# Mutating a nanobody against an anti-sigma factor antagonist

The target is an anti-sigma factor antagonist from Mycobacteriaceae: MGLLDIVRDVRDVAVVLRAEGDVDSSTADALMTALDAAVVEAQAHPARVLIVELDGVTYFGSAGLNALIGCAERGSAHGVAVRLVATNPEVTRPIEVTRLDSVLPPHRSVADALSSADGPQ

The starting binder is a 118-residue nanobody: EVQLVESGGGLVQPGGSLRLSCAASGFFIRFYWMSWVRQAPGKGLEWIGRIDPGDDTEYNPSLKSLVTISRDNSKNTLYLQMNSLRAEDTATYYCARHGFLGDEIEYWGQGTTVTVSS

Computed backbone of the complex, before any changes:
């Protein structure tokens, strides 16, 4: 709750979760809960792809990284490819400084994330 | 539950080499900054080096010619290769997992003891 809005959309080619607002210690549990549900949906989806779109996120610190990486770990454990869409520095910079861009690269769009989706991460 | 279990310690002669292993469970090491740290008897902790998710390494300058950190993501295992061992390298060796966006170590292993003695 608080200052974070989350929308989940099941498409023919993927499950898409979009978050808008701040991801901090007060909102991270809501994000983690939504990501857990999205992984379950993606696991049942024929494409087995979850796209996490964070372009609307205005703050993304260590709590956000923890939630995102936990999602990627659960996806990997269950055969779900988790892909990240983010172009804003509030998200891309923390991912770059932690070197997580080598294992969870930010894509510029949902279409770009789908073009690289050929299996679980 | 996050667990880190070091192995490969023991007695080694001066000039010898040793590879330590750290088996991780409860998380995938490919996503985390991981470190090796040692503590000689009666001394404080000494940071050896780290490896990041991109496989870039950084070492304590005083040790960097003697050590190599690597990992095997398919085995979820971190390694420390040590060469040209000396008596002052006698210590308990720990692997550790970092938190994000900070220098803080969140999880430690139990340690494995290396004794360098002639």
């Amino acid at each position: 709750m608080g200052l974070l809005d989350i929308v989940r959309d099941v498409r023919d080619v993927a499950v898409v979760l979009r978050a808008e607002g701040d991801v901090d210690s007060s909102t991270a549990d809501a994000l983690m809960t939504a990501l857990d549900a999205a992984v379950v949906e993606a696991q049942a989806h024929p494409a087995r792809v979850l796209i996490v779109e964070l372009d609307g996120v205005t703050y993304f610190g260590s709590a956000g990284l923890n939630a995102l990486i936990g999602c990627a770990e659960r996806g990997s454990a269950h055969g779900v490819a988790v892909r990240l869409v983010a172009t804003n520095p509030e998200v891309t910079r923390p991912i770059e400084v932690t070197r997580l861009d080598s294992v969870l690269p930010p894509h510029r769009s949902v279409a770009d994330a789908l073009s690289s989706a050929d299996g679980p991460q | 539950e996050v667990q880190l279990v070091e192995s490969g310690g023991g007695l080694v002669q001066p000039g010898g080499s040793l590879r330590l292993s750290c088996a991780a469970s409860g998380f995938f090491i490919r996503f985390y900054w991981m470190s090796w740290v040692r503590q000689a008897p009666g001394k404080g902790l000494e940071w050896i080096g780290r490896i990041d998710p991109g496989d870039d390494t950084e070492y304590n300058p005083s040790l960097k010619s003697l050590v190599t950190i690597s990992r095997d993501n398919s085995k979820n295992t971190l390694y420390l290769q040590m060469n040209s061992l000396r008596a002052e390298d006698t210590a308990t060796y720990y692997c550790a997992r970092h938190g994000f966006l900070g220098d803080e170590i969140e999880y430690w292993g139990q340690g494995t003891t290396v004794t360098v003695s002639s």

The target site is mostly helical. Leu65, Ile69, Ala72, Leu100 and Val103 offer a nonpolar surface, accompanied by the charged Glu73 and Arg99. The binder's CDR1 lies against target Ile69 and Glu73, CDR2 meets Arg99 and Ser102, and CDR3 covers the area around Leu65. Binder Asp52 and Asp56 form salt bridges with target Arg99.

Numbering is sequential along each chain and follows no antibody scheme. Each mutant is made from, and compared with, the baseline, the best binder so far. All structures and binding outcomes are computational estimates and have not been measured.

## 1. p.Phe27Trp/p.Phe31Trp

Both CDR1 rings are enlarged. Phe27 only grazes target Glu73, while Phe31 sits against target Ile69, Ala72, Glu73, Leu100 and Val103. The predicted outcome for binding is a steep decline, and the starting design remains the baseline. The mutant cannot be placed reliably on the target. Tryptophan may fit poorly at the closely surrounded position 31, though the two effects are not separated.

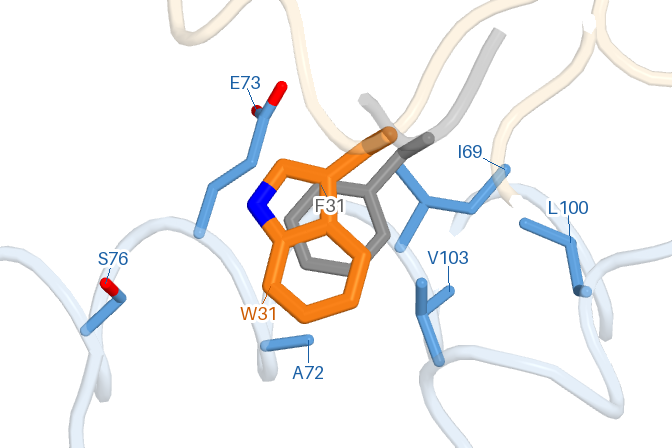
The site of p.Phe31Trp, with the old side chain gray, the new one orange, and target residues including Ile69, Ala72, Glu73 and Val103 blue. Only one of the repeated predictions is pictured each time, with dashes for its possible hydrogen bonds; the description keeps to bonds found in a majority of the models.

## 2. p.Trp33Phe

Trp33 in CDR1 rests on target Thr98 and hydrogen-bonds to its backbone. With phenylalanine here, modelled binding appears diminished, so tryptophan stays. No dependable structure emerges, but phenylalanine lacks the indole NH, and losing that hydrogen bond is a plausible cost.

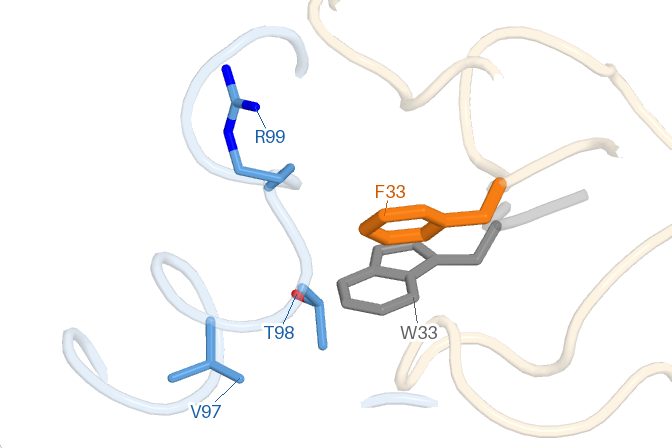
The p.Trp33Phe mutation beside target Val97, Thr98 and Arg99.

## 3. p.Phe28Leu

Phe28 in CDR1 lies against target Glu73 and hydrogen-bonds to it through the binder's backbone. As a result of the change to leucine, predicted affinity is gained, and this mutant becomes the baseline. Leu28 keeps both interactions, and binder Arg30 gains a hydrogen bond to the backbone of target Gln121. The ring seems dispensable, and a smaller side chain may let the loop settle more comfortably.

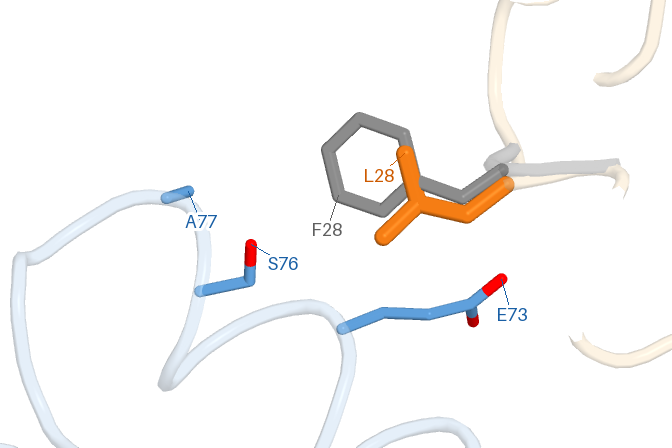
The p.Phe28Leu mutation near target Glu73, Ser76 and Ala77.

## 4. p.Phe27Asn/p.Arg30Leu

In CDR1, Phe27 scarcely reaches target Glu73, and Arg30 touches and hydrogen-bonds to target Gln121. The computed outcome is an improvement, and both mutations are carried forward. Asn27 remains marginal to the interface, while Leu30 trades the chain-end Gln121 for target Val103. Extending the nonpolar contact may be worth more than a bond to a probably mobile terminus, but this pair alone cannot assign the credit.

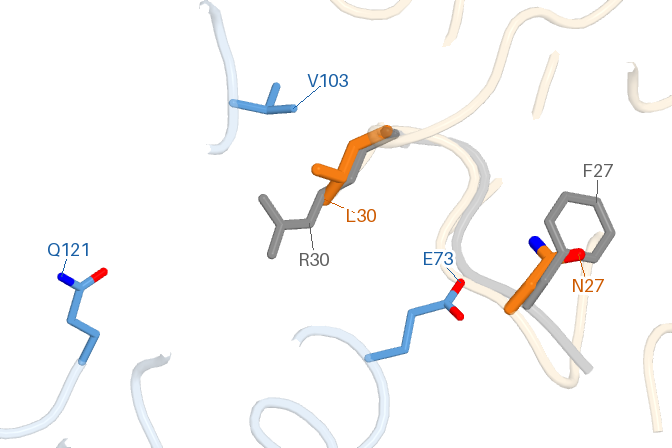
The p.Phe27Asn/p.Arg30Leu pair with target Glu73, Val103 and Gln121.

## 5. p.Phe100Leu

Binder Phe100 in CDR3 spans target Leu65, Asn66, Ile69, Thr98 and Leu100. In the presence of leucine, predicted binding appears greatly diminished, and the baseline stands. The new side chain reaches only target Leu65 and Asn66. Binder Tyr32 also loses its hydrogen bond and packing with target Glu73, and binder Leu101 loses target Pro94. The broad ring probably bridges the site and steadies the neighbouring contacts.

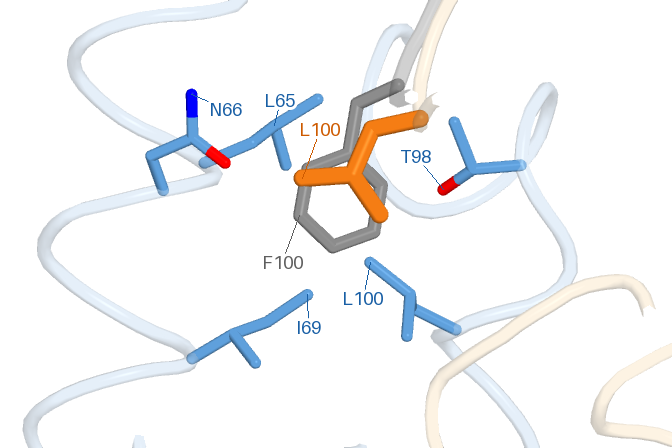
The p.Phe100Leu mutation among target Leu65, Asn66, Ile69, Thr98 and Leu100.

## 6. p.Phe31Leu/p.Gly54Tyr

Phe31 covers the target patch around Ile69 and Val103, and the backbone of Gly54 in CDR2 hydrogen-bonds to target Ser102. With these mutations, much of the expected affinity is lost, and neither is kept. The binding geometry is unresolved. Reduced coverage at 31, crowding at 54, or both could be responsible.

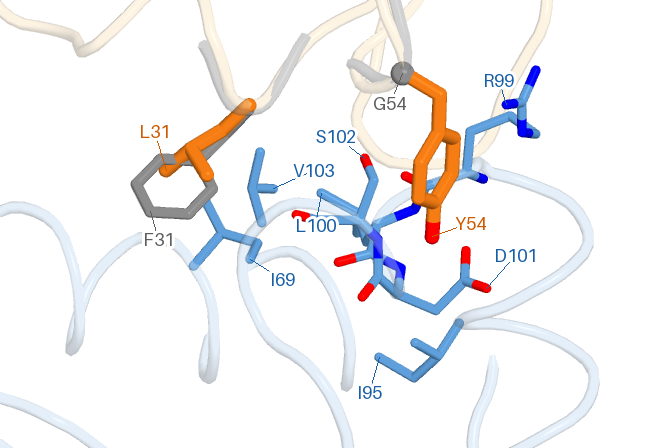
The p.Phe31Leu/p.Gly54Tyr mutant laid onto the earlier design's pose, near target Ile69, Arg99, Ser102 and Val103.

## 7. p.Leu30Arg

Leu30, which contacts target Val103, reverts to arginine while Asn27 remains. The predicted outcome is a large decline, so leucine is retained. There is no trustworthy complex to inspect, but the reversion isolates position 30: alongside Asn27, leucine is strongly preferred. This suggests that its nonpolar contact drives the gain in mutant 4.

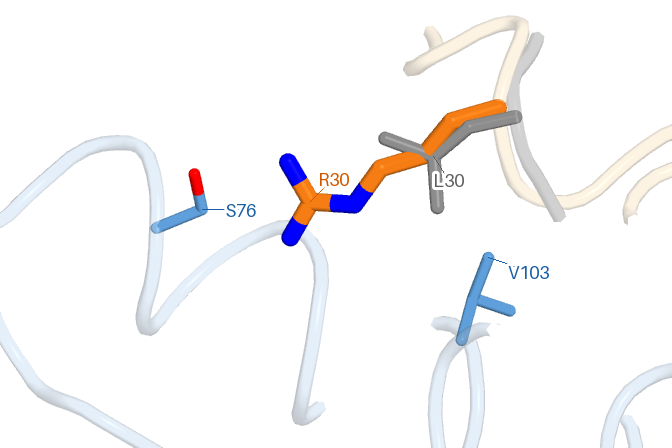
The p.Leu30Arg mutation beside target Ser76 and Val103.

## 8. p.Leu101Val

Leu101 in CDR3 nestles among target Gly61, Ser62, Leu65, Pro94 and Thr98. With valine in its place, modelled binding appears far weaker, and the mutation is dropped. Val101 holds no persistent target contact. Packing is also lost between binder Tyr32 and target Glu73, and between binder Phe100 and target Leu100. Valine is probably too short to reach this surface.

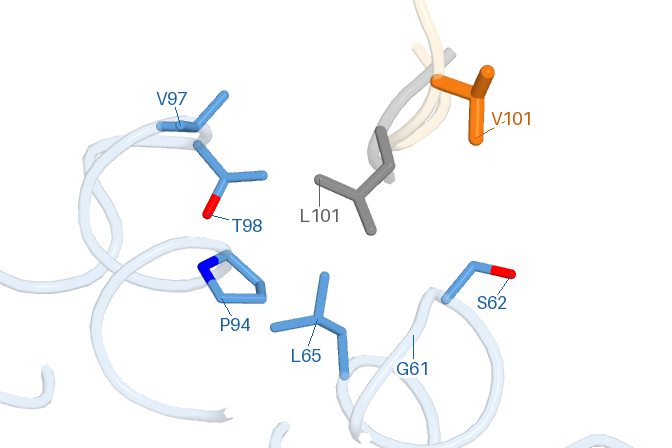
The p.Leu101Val mutation facing target Gly61, Ser62, Leu65, Pro94 and Thr98.

## 9. p.Leu30Trp/p.Leu101Tyr

Aromatics replace Leu30, which touches target Val103, and Leu101, which lies between target Leu65 and Pro94. As a result, predicted affinity falls sharply, and both leucines stay. The mutant finds no convincing placement. The rings may be too bulky, although either mutation could account for the loss.

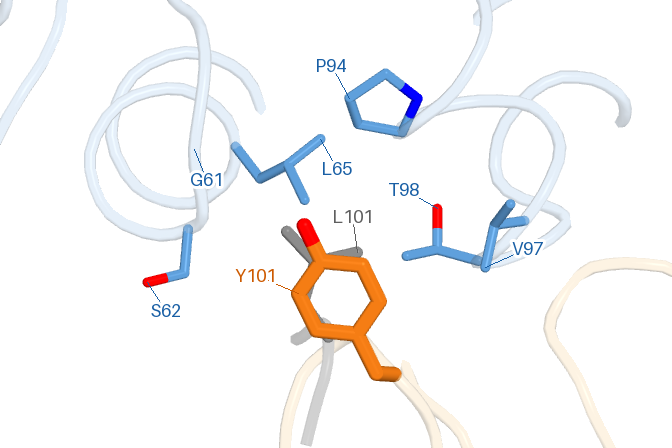
The p.Leu101Tyr mutation with target Ser62, Leu65, Pro94 and Thr98.

## 10. p.Leu28Lys/p.Pro53Thr

Leu28 contacts target Glu73. Pro53 in CDR2 leans on target Arg99, and its backbone hydrogen-bonds to target Ser102. The computed outcome is a severe decline, leaving the baseline unchanged. The new contacts are uncertain, so there is no evidence that lysine pairs with the nearby glutamate. Removing proline might loosen CDR2, but that effect is not isolated.

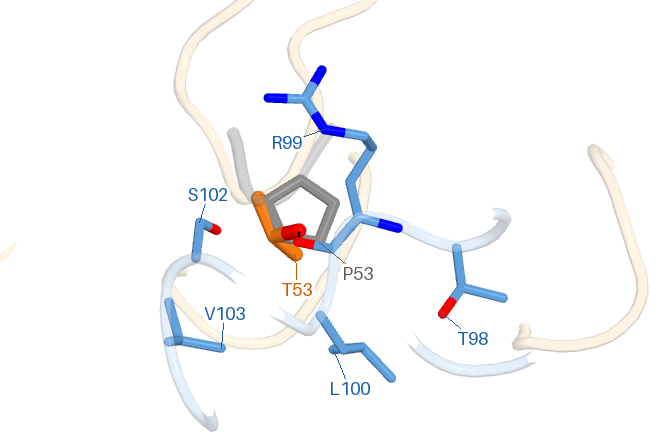
The p.Pro53Thr mutation near target Arg99, Leu100 and Ser102.

## 11. p.Leu30Tyr/p.Pro53Ser

This pair replaces Leu30, next to target Val103, and Pro53, next to target Arg99 and Ser102. In its presence, predicted binding appears much diminished, and neither mutation is adopted. The complex is again poorly defined. A second loss involving Pro53 fits a role for its rigid ring, though tyrosine at 30 could equally be at fault.

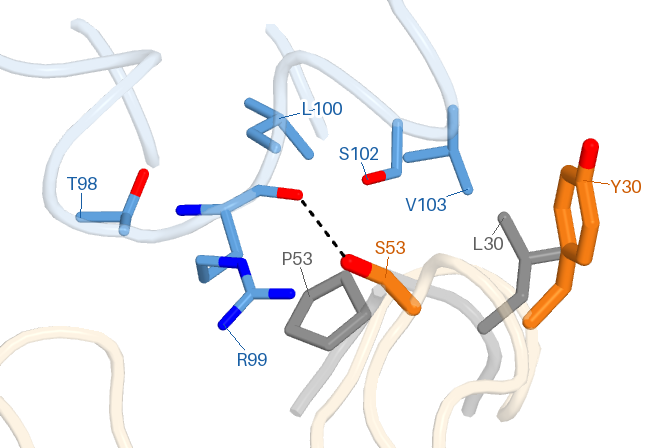
The p.Leu30Tyr/p.Pro53Ser pair with target Arg99, Ser102 and Val103.

## 12. p.Leu101Ile

Leu101, in contact with target Gly61, Ser62, Leu65, Pro94 and Thr98, is exchanged for its isomer. A great deal of predicted affinity is lost, so leucine remains. Ile101 touches only target Ser62. Since size and hydrophobicity hardly change, shape is the likely cause: isoleucine, like valine, branches next to the backbone, whereas leucine branches farther out.

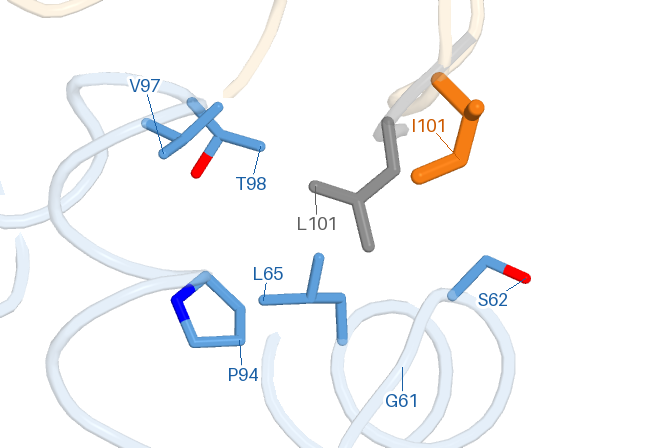
The p.Leu101Ile mutation among target Gly61, Ser62, Leu65 and Pro94.

## 13. p.Asn27Thr

Asn27 makes only glancing contact with target Glu73. With threonine, the modelled outcome is a large decline, and the baseline holds. No reliable arrangement is found, and the contacts do not explain the loss. An effect on CDR1 conformation is possible.

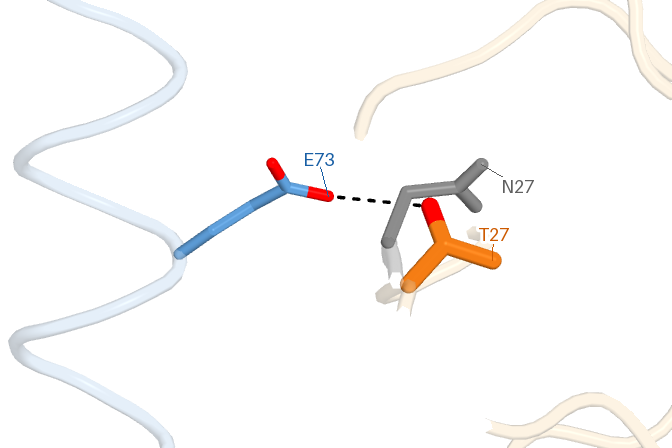
The p.Asn27Thr mutation beside target Glu73.

## 14. p.Phe100Glu/p.Leu101Val

Binder Phe100 and Leu101 together cover the target around Leu65, Ile69, Pro94 and Thr98. With both replaced, predicted binding appears greatly weakened, and the pair is discarded. The mutant has no well-defined position on the target. Valine is already costly alone, and placing a carboxylate against a largely nonpolar surface may add a penalty.

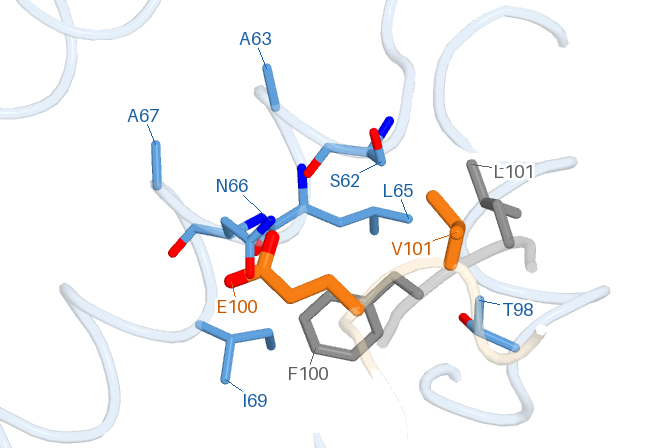
The p.Phe100Glu/p.Leu101Val mutant laid onto the earlier design's pose, by target Ser62, Leu65, Asn66, Ile69 and Thr98.

## 15. p.Phe31Val

Phe31, which meets target Ile69, Ala72, Glu73, Leu100 and Val103, now changes alone. As a result, computed affinity drops steeply, and phenylalanine is kept. Although the new contacts cannot be established, the loss belongs to this position. A small branched side chain probably cannot cover the patch that the ring spans.

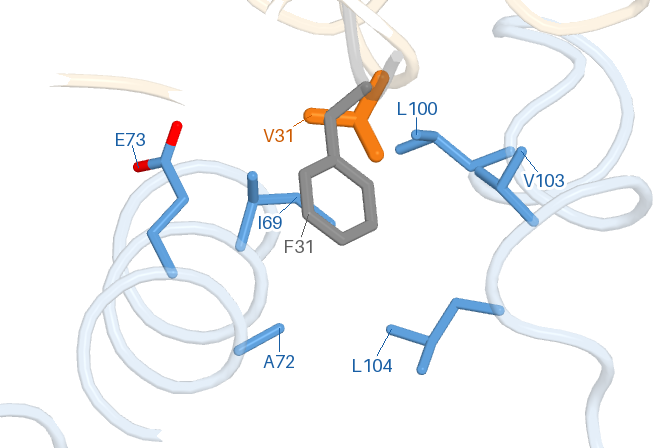
The p.Phe31Val mutant laid onto the earlier design's pose, among target Ile69, Ala72, Glu73, Leu100 and Val103.

## 16. p.Asn27Phe/p.Gly54Ala

Asn27, at the fringe of target Glu73, returns to phenylalanine, and Gly54, whose backbone bonds to target Ser102, gains a methyl group. The predicted outcome is an improvement, and both mutations enter the baseline. Phe27 still only brushes the target, Ala54 keeps the hydrogen bond, and binder Trp33 gains contact with target Arg99. Alanine may steady CDR2, or phenylalanine may support CDR1; their contributions are not separated.

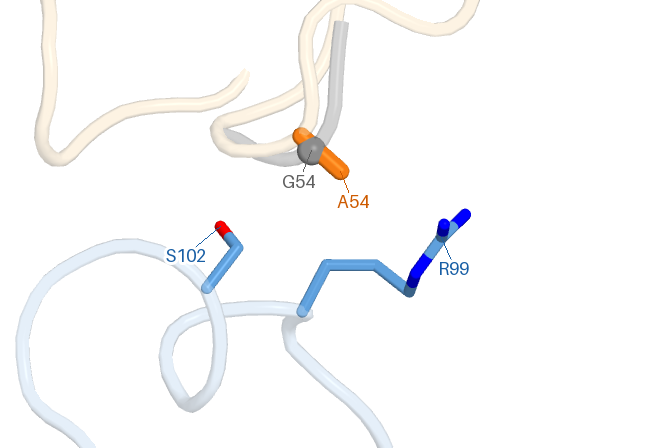
The p.Gly54Ala mutation beside target Arg99 and Ser102.

## 17. p.Leu28Tyr/p.Phe31Ser

Leu28 rests against target Glu73, and Phe31 covers the adjoining nonpolar patch. In the presence of these mutations, modelled binding appears far weaker, and the baseline is retained. The mutant's placement is uncertain. Small, polar serine probably leaves the patch uncovered, in line with mutant 15, though Tyr28 may contribute.

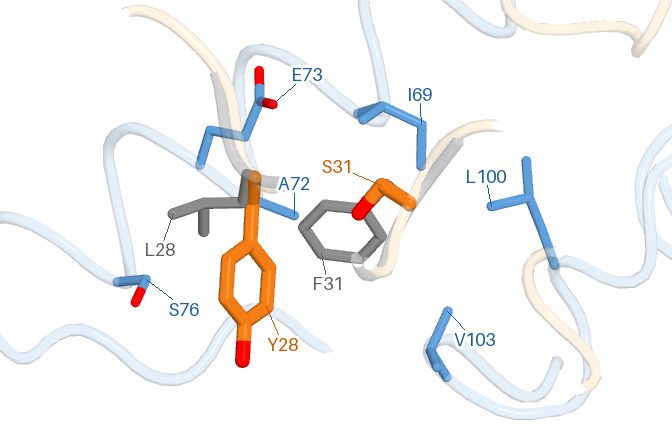
The p.Leu28Tyr/p.Phe31Ser mutant laid onto the earlier design's pose, near target Ile69, Glu73, Ser76 and Val103.

## The resulting design and what the target favors

The best design overall is mutant 16: EVQLVESGGGLVQPGGSLRLSCAASGFLILFYWMSWVRQAPGKGLEWIGRIDPADDTEYNPSLKSLVTISRDNSKNTLYLQMNSLRAEDTATYYCARHGFLGDEIEYWGQGTTVTVSS

It carries p.Phe28Leu/p.Arg30Leu/p.Gly54Ala, with position 27 back at its original phenylalanine. It is predicted to bind far better than the start, and its interface is modelled with confidence.

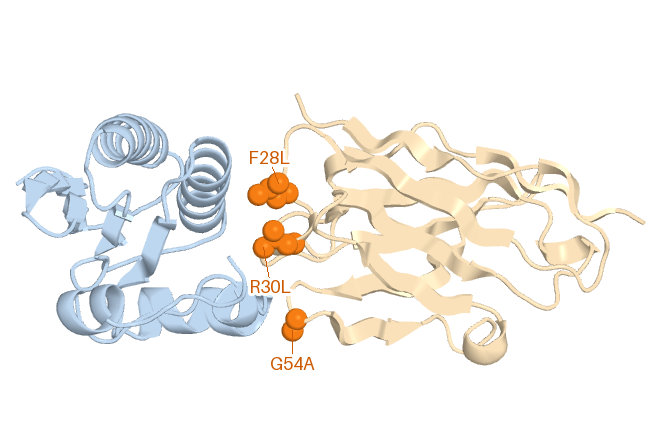
The whole final complex, with the target pale blue, the binder pale orange, and side chains that differ from the start as orange spheres.

The predictions favor a nonpolar core of closely matched shape. Binder Phe31 covers target Ile69, Ala72 and Val103, binder Phe100 bridges target Leu65, Ile69 and Leu100, and binder Leu101 reaches between target Ser62 and Pro94. Leucine is also favored at binder position 30, against target Val103, and at 28, against target Glu73.

The favored design surrounds this core with polar contacts. Binder Trp33 hydrogen-bonds to the backbone of target Thr98. Binder Tyr32 and the Leu28 backbone engage target Glu73, binder Asp52 and Asp56 pair with target Arg99, and the backbones of binder Pro53 and Ala54 meet target Ser102. Tyr32 and the aspartates are never mutated, so their importance rests on modelled contacts alone, and the side chains at 53 and 54 are tested only in paired mutations.

In the binder, the predictions argue against shrinking the rings at 31, 33 or 100, putting a β-branched residue at 101, or restoring arginine at 30. They also disfavor threonine at 27, showing that a position with almost no target contact is not necessarily free to vary.